The target is a DUF4286 domain-containing protein from Cytophagales: MVVYNVTMNVDSGIEKDWFQWMKDIHIKNVIETGYFVDCKVFQLISDEPQGTTYAFQYFADAYEDVLKYQEEHGARLQMEVVSRYGDKVMSFRTMLEQVHQHIG

The starting design is a 64-residue minibinder: SEDYVEIEVEVTLRDENGNVIATQTATFMVLKELLEDDKRRERVFKRIAFMRGILQQQLEQQNQ

The two are predicted to dock like this:
């Protein structure tokens, strides 16, 4: 299991509109590519001087699925956010590999 | 691309002797129009610098 983690920092003035659009449109567009089985959304709990930070964790079966997603859809879907929000949303991407799951 | 540039940042985690433990790279997609005006460009780079700090914290947590 691999997590394609998108960290987004968003201006407070557009946060409500942006989050609704993320839930209604963008996340669905990413999932509809077929490379991810799930998306979990987290807000960073911290004292931040700049905007609010969110983590969008897209779960893939394998690292290769993330590579294919980025190759086939990455720029287009990143541009979907960038073209809509400009410099009011800034993001970067990291990849996490699941190395353990403890079920309780 | 004709509409955007990609700005790359790198963060490095070092031990007490200055040896590199880990590195992480992140890329930001930025509309070219945002880099043409001095005030907008300054805002973009200030925001990238802030995000680089978040990336550094993630790298530190991954190496705990």
């Amino acid at each position: 299991m691999v997590v394609y983690n998108v960290t987004m920092n968003v201006d407070s003035g557009i946060e409500k509109d942006w989050f609704q659009w993320m839930k209604d449109i963008h996340i669905k567009n990413v999932i509809e590519t077929g490379y991810f089985v799930d998306c979990k959304v987290f807000q960073l709990i911290s004292d931040e001087p700049q905007g609010t930070t969110y983590a969008f964790q897209y779960f893939a079966d394998a690292y290769e699925d993330v590579l294919k997603y980025q190759e086939e859809h990455g720029a287009r879907l990143q541009m979907e956010v960038v073209s809509r929000y400009g410099d009011k949303v800034m993001s970067f991407r990291t990849m996490l590999e699941q190395v353990h799951q403890h079920i309780g | 691309s004709e509409d955007y540039v990609e700005i790359e940042v790198e963060v490095t985690l070092r031990d007490e002797n200055g040896n590199v433990i880990a590195t992480q790279t992140a890329t930001f997609m930025v509309l070219k129009e945002l880099l043409e005006d001095d005030k907008r460009r300054e805002r973009v780079f200030k925001r990238i610098a802030f995000m680089r700090g978040i990336l550094q914290q993630q790298l530190e947590q991954q190496n705990q």

The site centres on the target's strand residues Met90, Ser91 and Phe92, alongside Thr7 and Asn9. Target loops supply the acidic Asp11 and Asp87 and a stretch from Glu48 to Gln50, while a helix presents Met79 and Val82.

Every structure and effect described here comes from computational prediction, not measurement. Each round mutates the reference, the best design so far, which is initially the starting design.

## Round 1: R47L

Arg47, on the binder's second helix, forms a salt bridge with target Asp11 and hydrogen bonds with Asn9, Asp87 and Lys88. How does R47L change predicted affinity?

Prediction: It probably lowers it sharply. Leucine rests against target Gln50 and Met90 but cannot replace those polar bonds, which likely explains the loss.

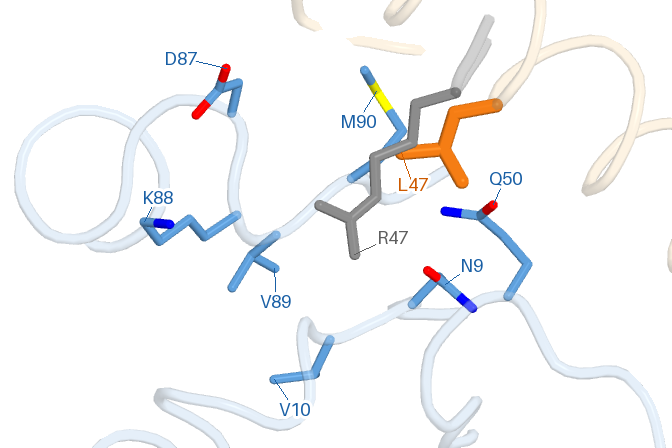
R47L near target Asn9, Asp87 and Met90, with the old side chain gray, the new one orange and target residues blue. The close-ups each come from a single predicted structure, whose polar contacts are dashed; the description keeps to bonds found in a majority of the models.

## Round 2: M51Q

Met51, on the same helix, lies across target Thr7, Asn9 and Met90 through Phe92. Where does M51Q land relative to the reference?

Prediction: Far below it. The variant has no reliable modelled placement. Polar glutamine plausibly suits this partly hydrophobic patch poorly.

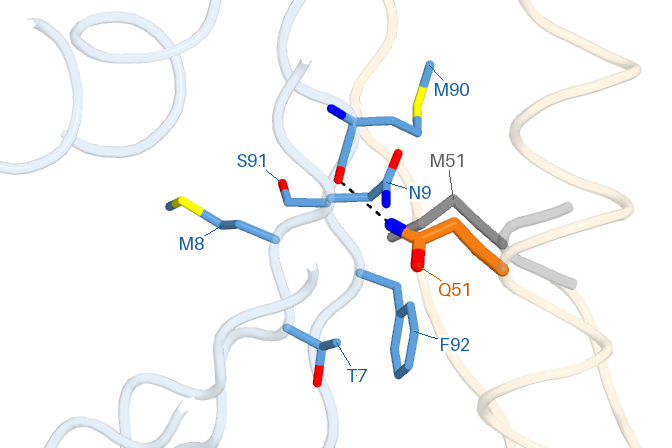
M51Q near target Thr7, Asn9, Met90 and Phe92.

## Round 3: M29I

Met29, on the binder's second strand, touches target Ala75, Gln78, Met79 and Val82. With M29I, would the modelled binder hold on more firmly?

Prediction: No, about as firmly as before. Isoleucine keeps only the Gln78 contact, but binder Asp3 and Tyr4 gain contacts on that target helix, perhaps compensating. The reference keeps Met29.

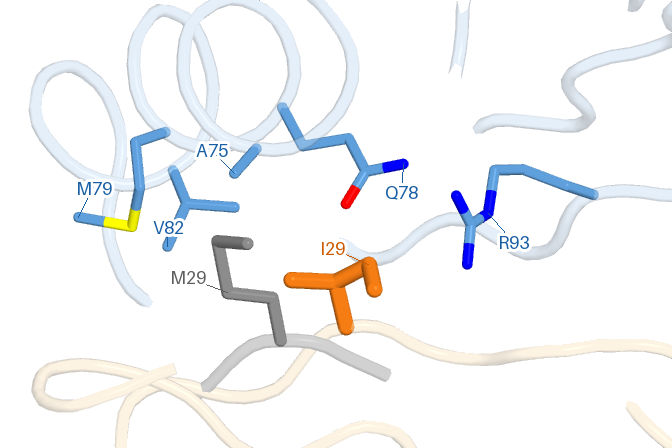
M29I beside target Ala75, Gln78, Met79 and Val82.

## Round 4: T27G and F50K

The binder's strand residue Thr27 grazes target Ser91 and Phe92, while its helix residue Phe50 meets target Asn9 and Glu48 through Gln50. How do T27G and F50K together change predicted affinity?

Prediction: They probably leave it unchanged, and neither is kept. Gly27 and Lys50 hydrogen-bond to the target backbone at Arg93 and Gln50, respectively, possibly offsetting lost ring packing.

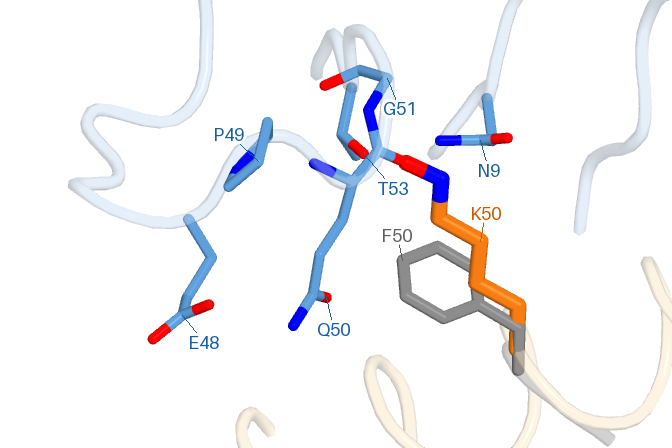
F50K near target Asn9, Glu48, Pro49 and Gln50.

## Round 5: F28W and L31A

On the binder's second strand, Phe28 covers target Met90 through Phe92, and Leu31 touches target Met79 and Val82. Where does F28W with L31A land relative to the reference?

Prediction: Far below it, with no dependable bound arrangement. Crowding by tryptophan, lost packing at alanine, or both could be responsible.

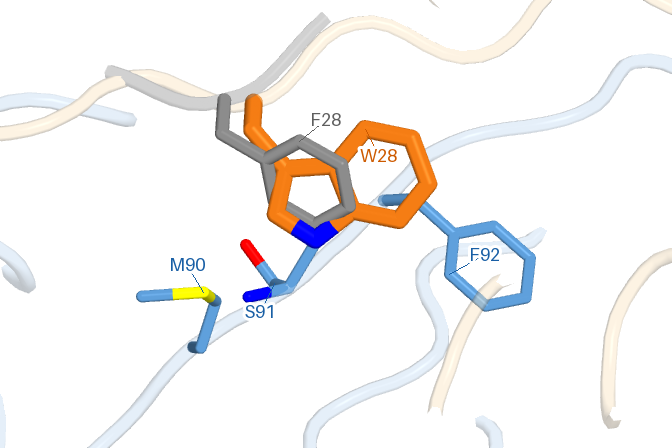
F28W beside target Met90, Ser91 and Phe92.

## Round 6: L31W

Binder Leu31 leans on the target helix at Met79 and Val82. Would L31W give a firmer predicted hold?

Prediction: No, a weaker one. Tryptophan touches the same pair, while binder Arg47 loses target Lys88. That shift also accompanies the neutral M29I, so the cause is unclear.

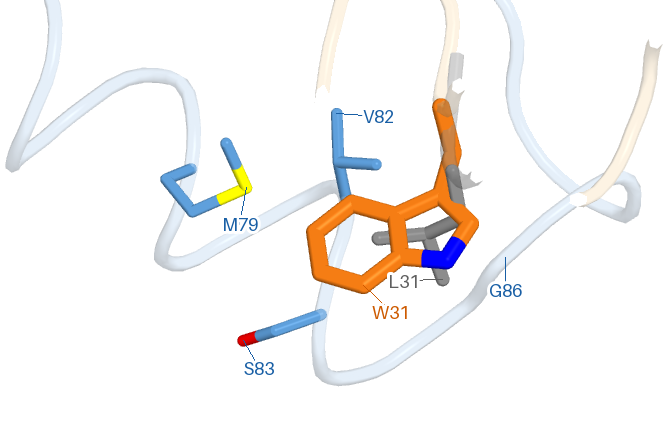
L31W beside target Met79 and Val82.

## Round 7: F50L

Binder Phe50 spans target Asn9, Glu48, Pro49 and Gln50. How does F50L change predicted affinity?

Prediction: It probably lowers it. Leucine no longer reaches Glu48, suggesting that the broad ring covers this loop better.

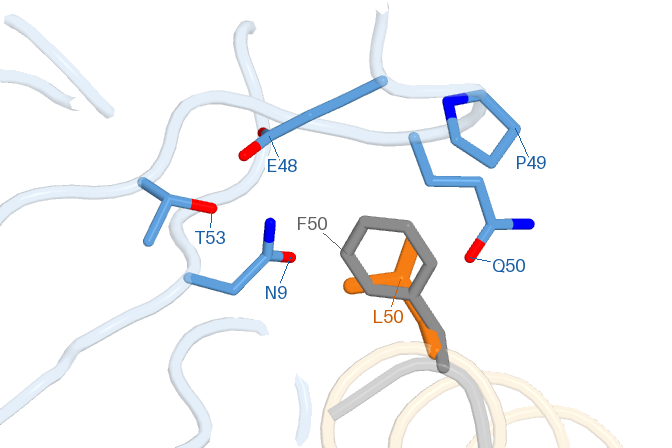
F50L near target Asn9, Glu48, Pro49 and Gln50.

## Round 8: T27I

Binder Thr27 only brushes target Ser91 and Phe92. Where does T27I land relative to the reference?

Prediction: Above it, becoming the new reference. Ile27 packs against target Arg93 and shares a backbone hydrogen bond with it, while binder Glu6 gains a salt bridge to that arginine. Both polar links also appear in poorer variants, so the nonpolar side chain may be what helps.

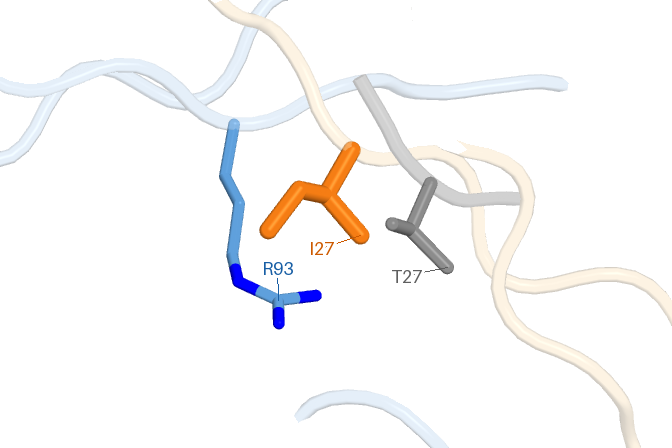
T27I beside target Arg93.

## Round 9: F50V

Binder Phe50 now rests on target Pro49 and Gln50. With F50V, would the modelled binder hold on more firmly?

Prediction: No, much less firmly. Valine touches only Pro49 and is probably too short to cover the loop.

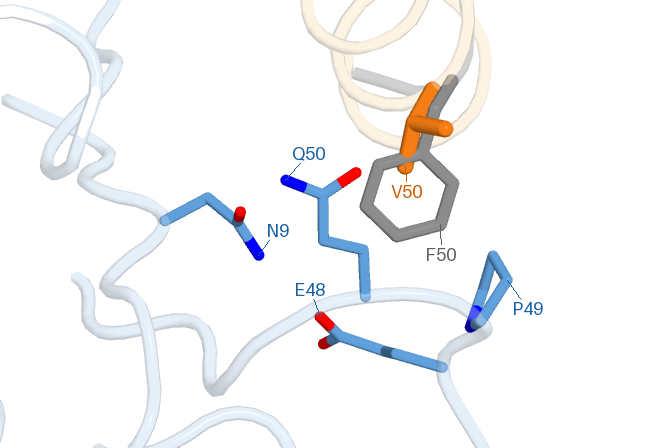
F50V near target Pro49 and Gln50.

## Round 10: R47T

Binder Arg47 pairs with target Asp11, hydrogen-bonds to Asn9 and Asp87, and touches Gln50 and Met90. How does R47T change predicted affinity?

Prediction: It probably lowers it greatly. Threonine contacts target Asn9 and Met90 and hydrogen-bonds to Gln50, apparently a poor exchange for arginine's charge and reach.

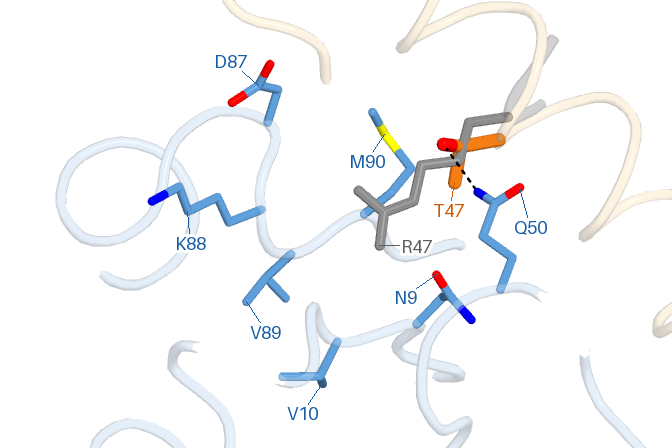
R47T near target Asn9, Gln50 and Met90.

## Round 11: L34D and R47K

Leu34, on the binder's first helix, touches target Asp87, while binder Arg47 bonds with target Asn9, Asp11 and Asp87. Where does L34D with R47K land relative to the reference?

Prediction: Above it, and both mutations carry forward. Lys47 preserves the Asp11 salt bridge and the bond to Asp87's backbone. Asp34 sits near the like-charged Asp87, which is normally unfavorable. Binder Val44 gains contact with Asp87, while Ile27 loses target Arg93. These mixed changes do not explain the gain, and neither mutation can be credited alone.

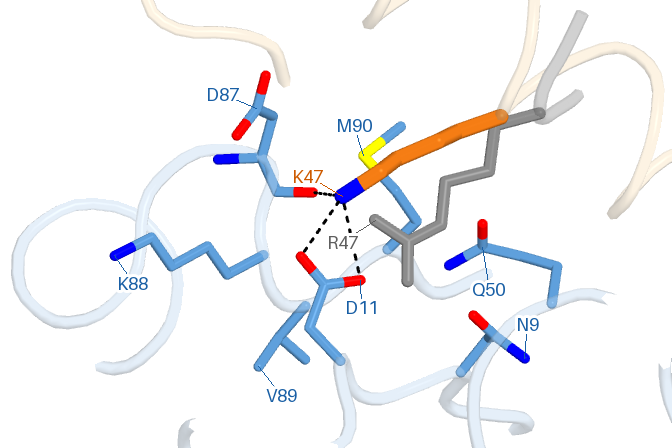
R47K near target Asp11, Gln50, Asp87 and Met90.

## Round 12: L55I

Leu55, on the binder's second helix, sits against target Phe92. Would L55I give a firmer predicted hold?

Prediction: No, a far weaker one. Isoleucine still meets Phe92, but binder Gln24 loses target Thr94, and binder Gln58 loses its hydrogen bond to target Thr7. Branching nearer the backbone may disturb the surrounding fit.

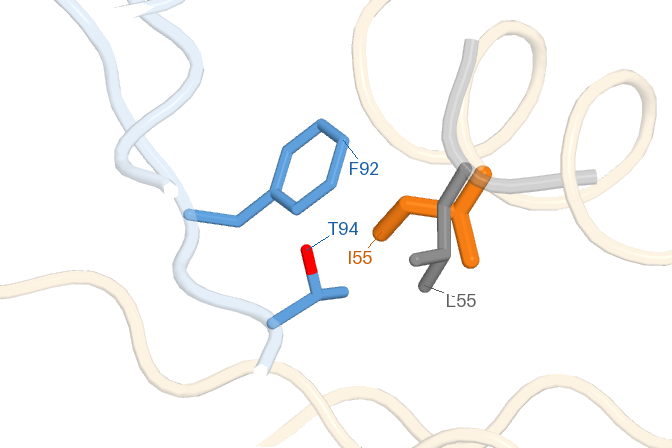
L55I beside target Phe92 and Thr94.

## Round 13: F28Y and F50M

Binder Phe28 covers target Met90 through Phe92, and binder Phe50 touches target Asn9, Pro49 and Gln50. How do F28Y and F50M together change predicted affinity?

Prediction: They probably lower it steeply. Both new residues keep the same partners, so the contacts offer no clear explanation.

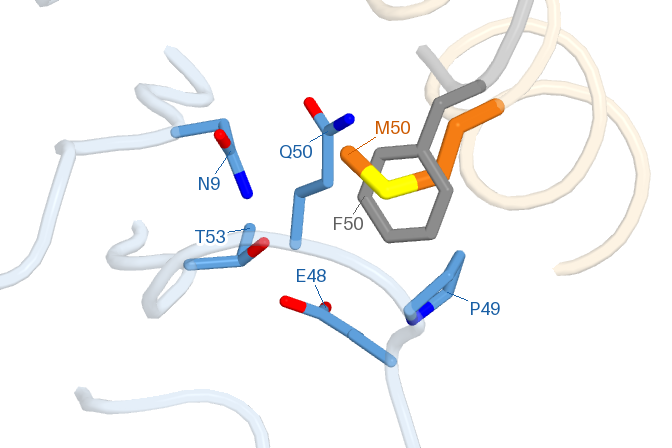
F50M near target Asn9, Pro49 and Gln50.

## Round 14: F28Y

Binder Phe28 presents a nonpolar ring to target Met90, Ser91 and Phe92. Where does F28Y alone land relative to the reference?

Prediction: Far below it. Tyrosine keeps those partners, but its hydroxyl may be poorly accommodated. This mutation could account for the previous round's drop, leaving the effect of F50M unknown.

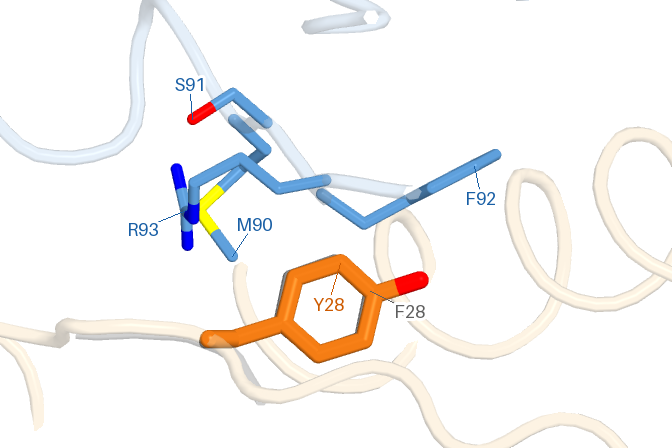
F28Y beside target Met90, Ser91 and Phe92.

## Round 15: A26V

Ala26, on the binder's second strand, touches target Phe92. With A26V, would the modelled binder hold on more firmly?

Prediction: Yes, more firmly, and this variant becomes the reference. Valine has the same partner, so its extra carbons probably fill the space beside the ring more snugly.

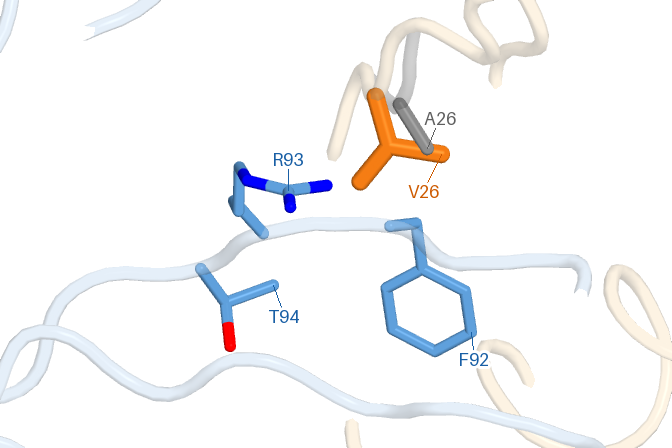
A26V beside target Phe92, Arg93 and Thr94.

## Round 16: K47L

Binder Lys47 pairs with target Asp11, bonds to Asp87's backbone and touches Gln50 and Met90. How does K47L change predicted affinity?

Prediction: It probably lowers it sharply, and no trustworthy placement emerges. As with R47L, losing the charged tip is the likely cause.

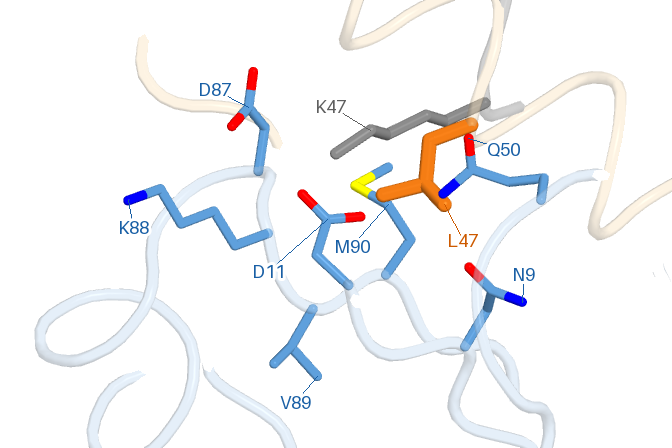
K47L, laid onto the earlier design's pose, near target Asp11, Asp87 and Met90.

## Round 17: K47I

Binder Lys47 links target Asp11 and Asp87 through its amino group. Where does K47I land relative to the reference?

Prediction: Far below it, with the bound position uncertain. Isoleucine can make neither link, which again suggests that hydrophobic packing is insufficient here.

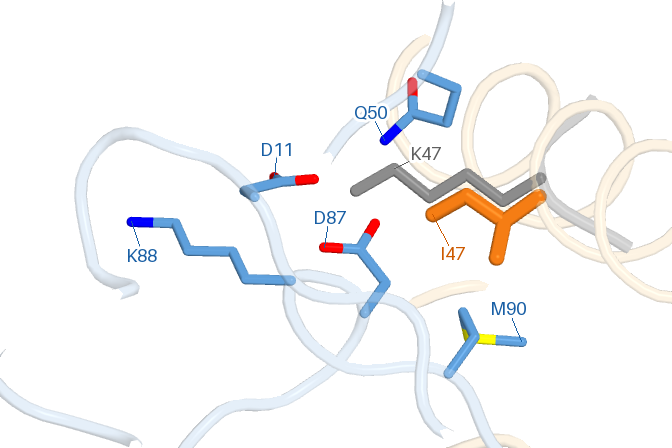
K47I, overlaid on the earlier design's pose, near target Asp11, Gln50 and Asp87.

## Round 18: L55W

Binder Leu55 contacts target Phe92. Would L55W give a firmer predicted hold?

Prediction: No, a much weaker one. Tryptophan reaches target Thr94 as well as Phe92, but binder Gln24, Ile54 and Gln58 lose their respective links to target Thr94, Phe92 and Thr7. As with isoleucine, a different shape seems to unsettle the neighbors.

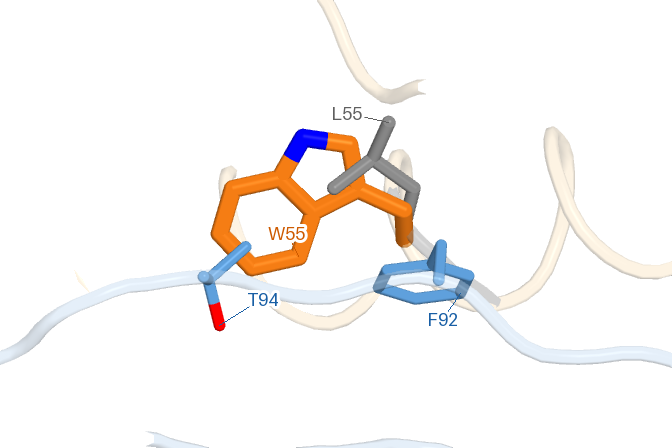
L55W beside target Phe92 and Thr94.

## What the target wants

The best design carries A26V, T27I, L34D and R47K, and is predicted to be far better than the start, with a confidently modelled interface: SEDYVEIEVEVTLRDENGNVIATQTVIFMVLKEDLEDDKRRERVFKKIAFMRGILQQQLEQQNQ

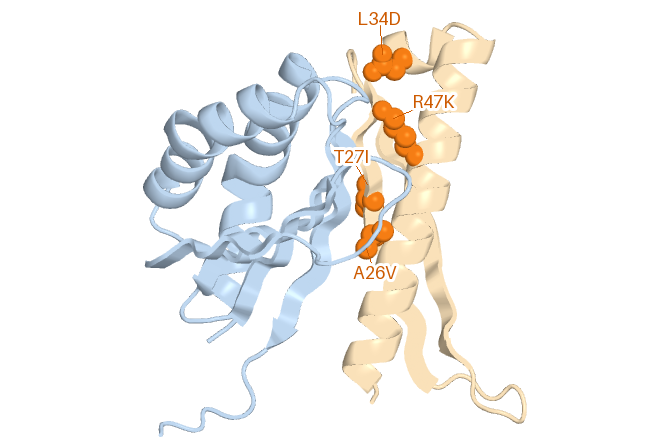
The final complex, with the target pale blue, the binder pale orange and side chains that differ from the start as orange spheres.

The predictions favor closely fitted hydrophobic side chains over target Met90 and Phe92, supplied by binder Val26, Phe28, Ile48, Met51, Ile54 and Leu55. Modest growth from alanine to valine helps at binder position 26, as does isoleucine next door at 27. Added polarity at 28 or 51, or reshaping Leu55 to isoleucine or tryptophan, is strongly disfavored.

Beside this core, the predictions favor a long, positive side chain at binder position 47 to reach target Asp11 and the Asp87 backbone. Lysine and arginine both serve, whereas leucine, isoleucine and threonine fare badly. Binder position 50 prefers phenylalanine to smaller aliphatic residues against the target's Pro49 loop. Facing the target helix, binder position 29 tolerates isoleucine, while position 31 does better with leucine than with bulky tryptophan.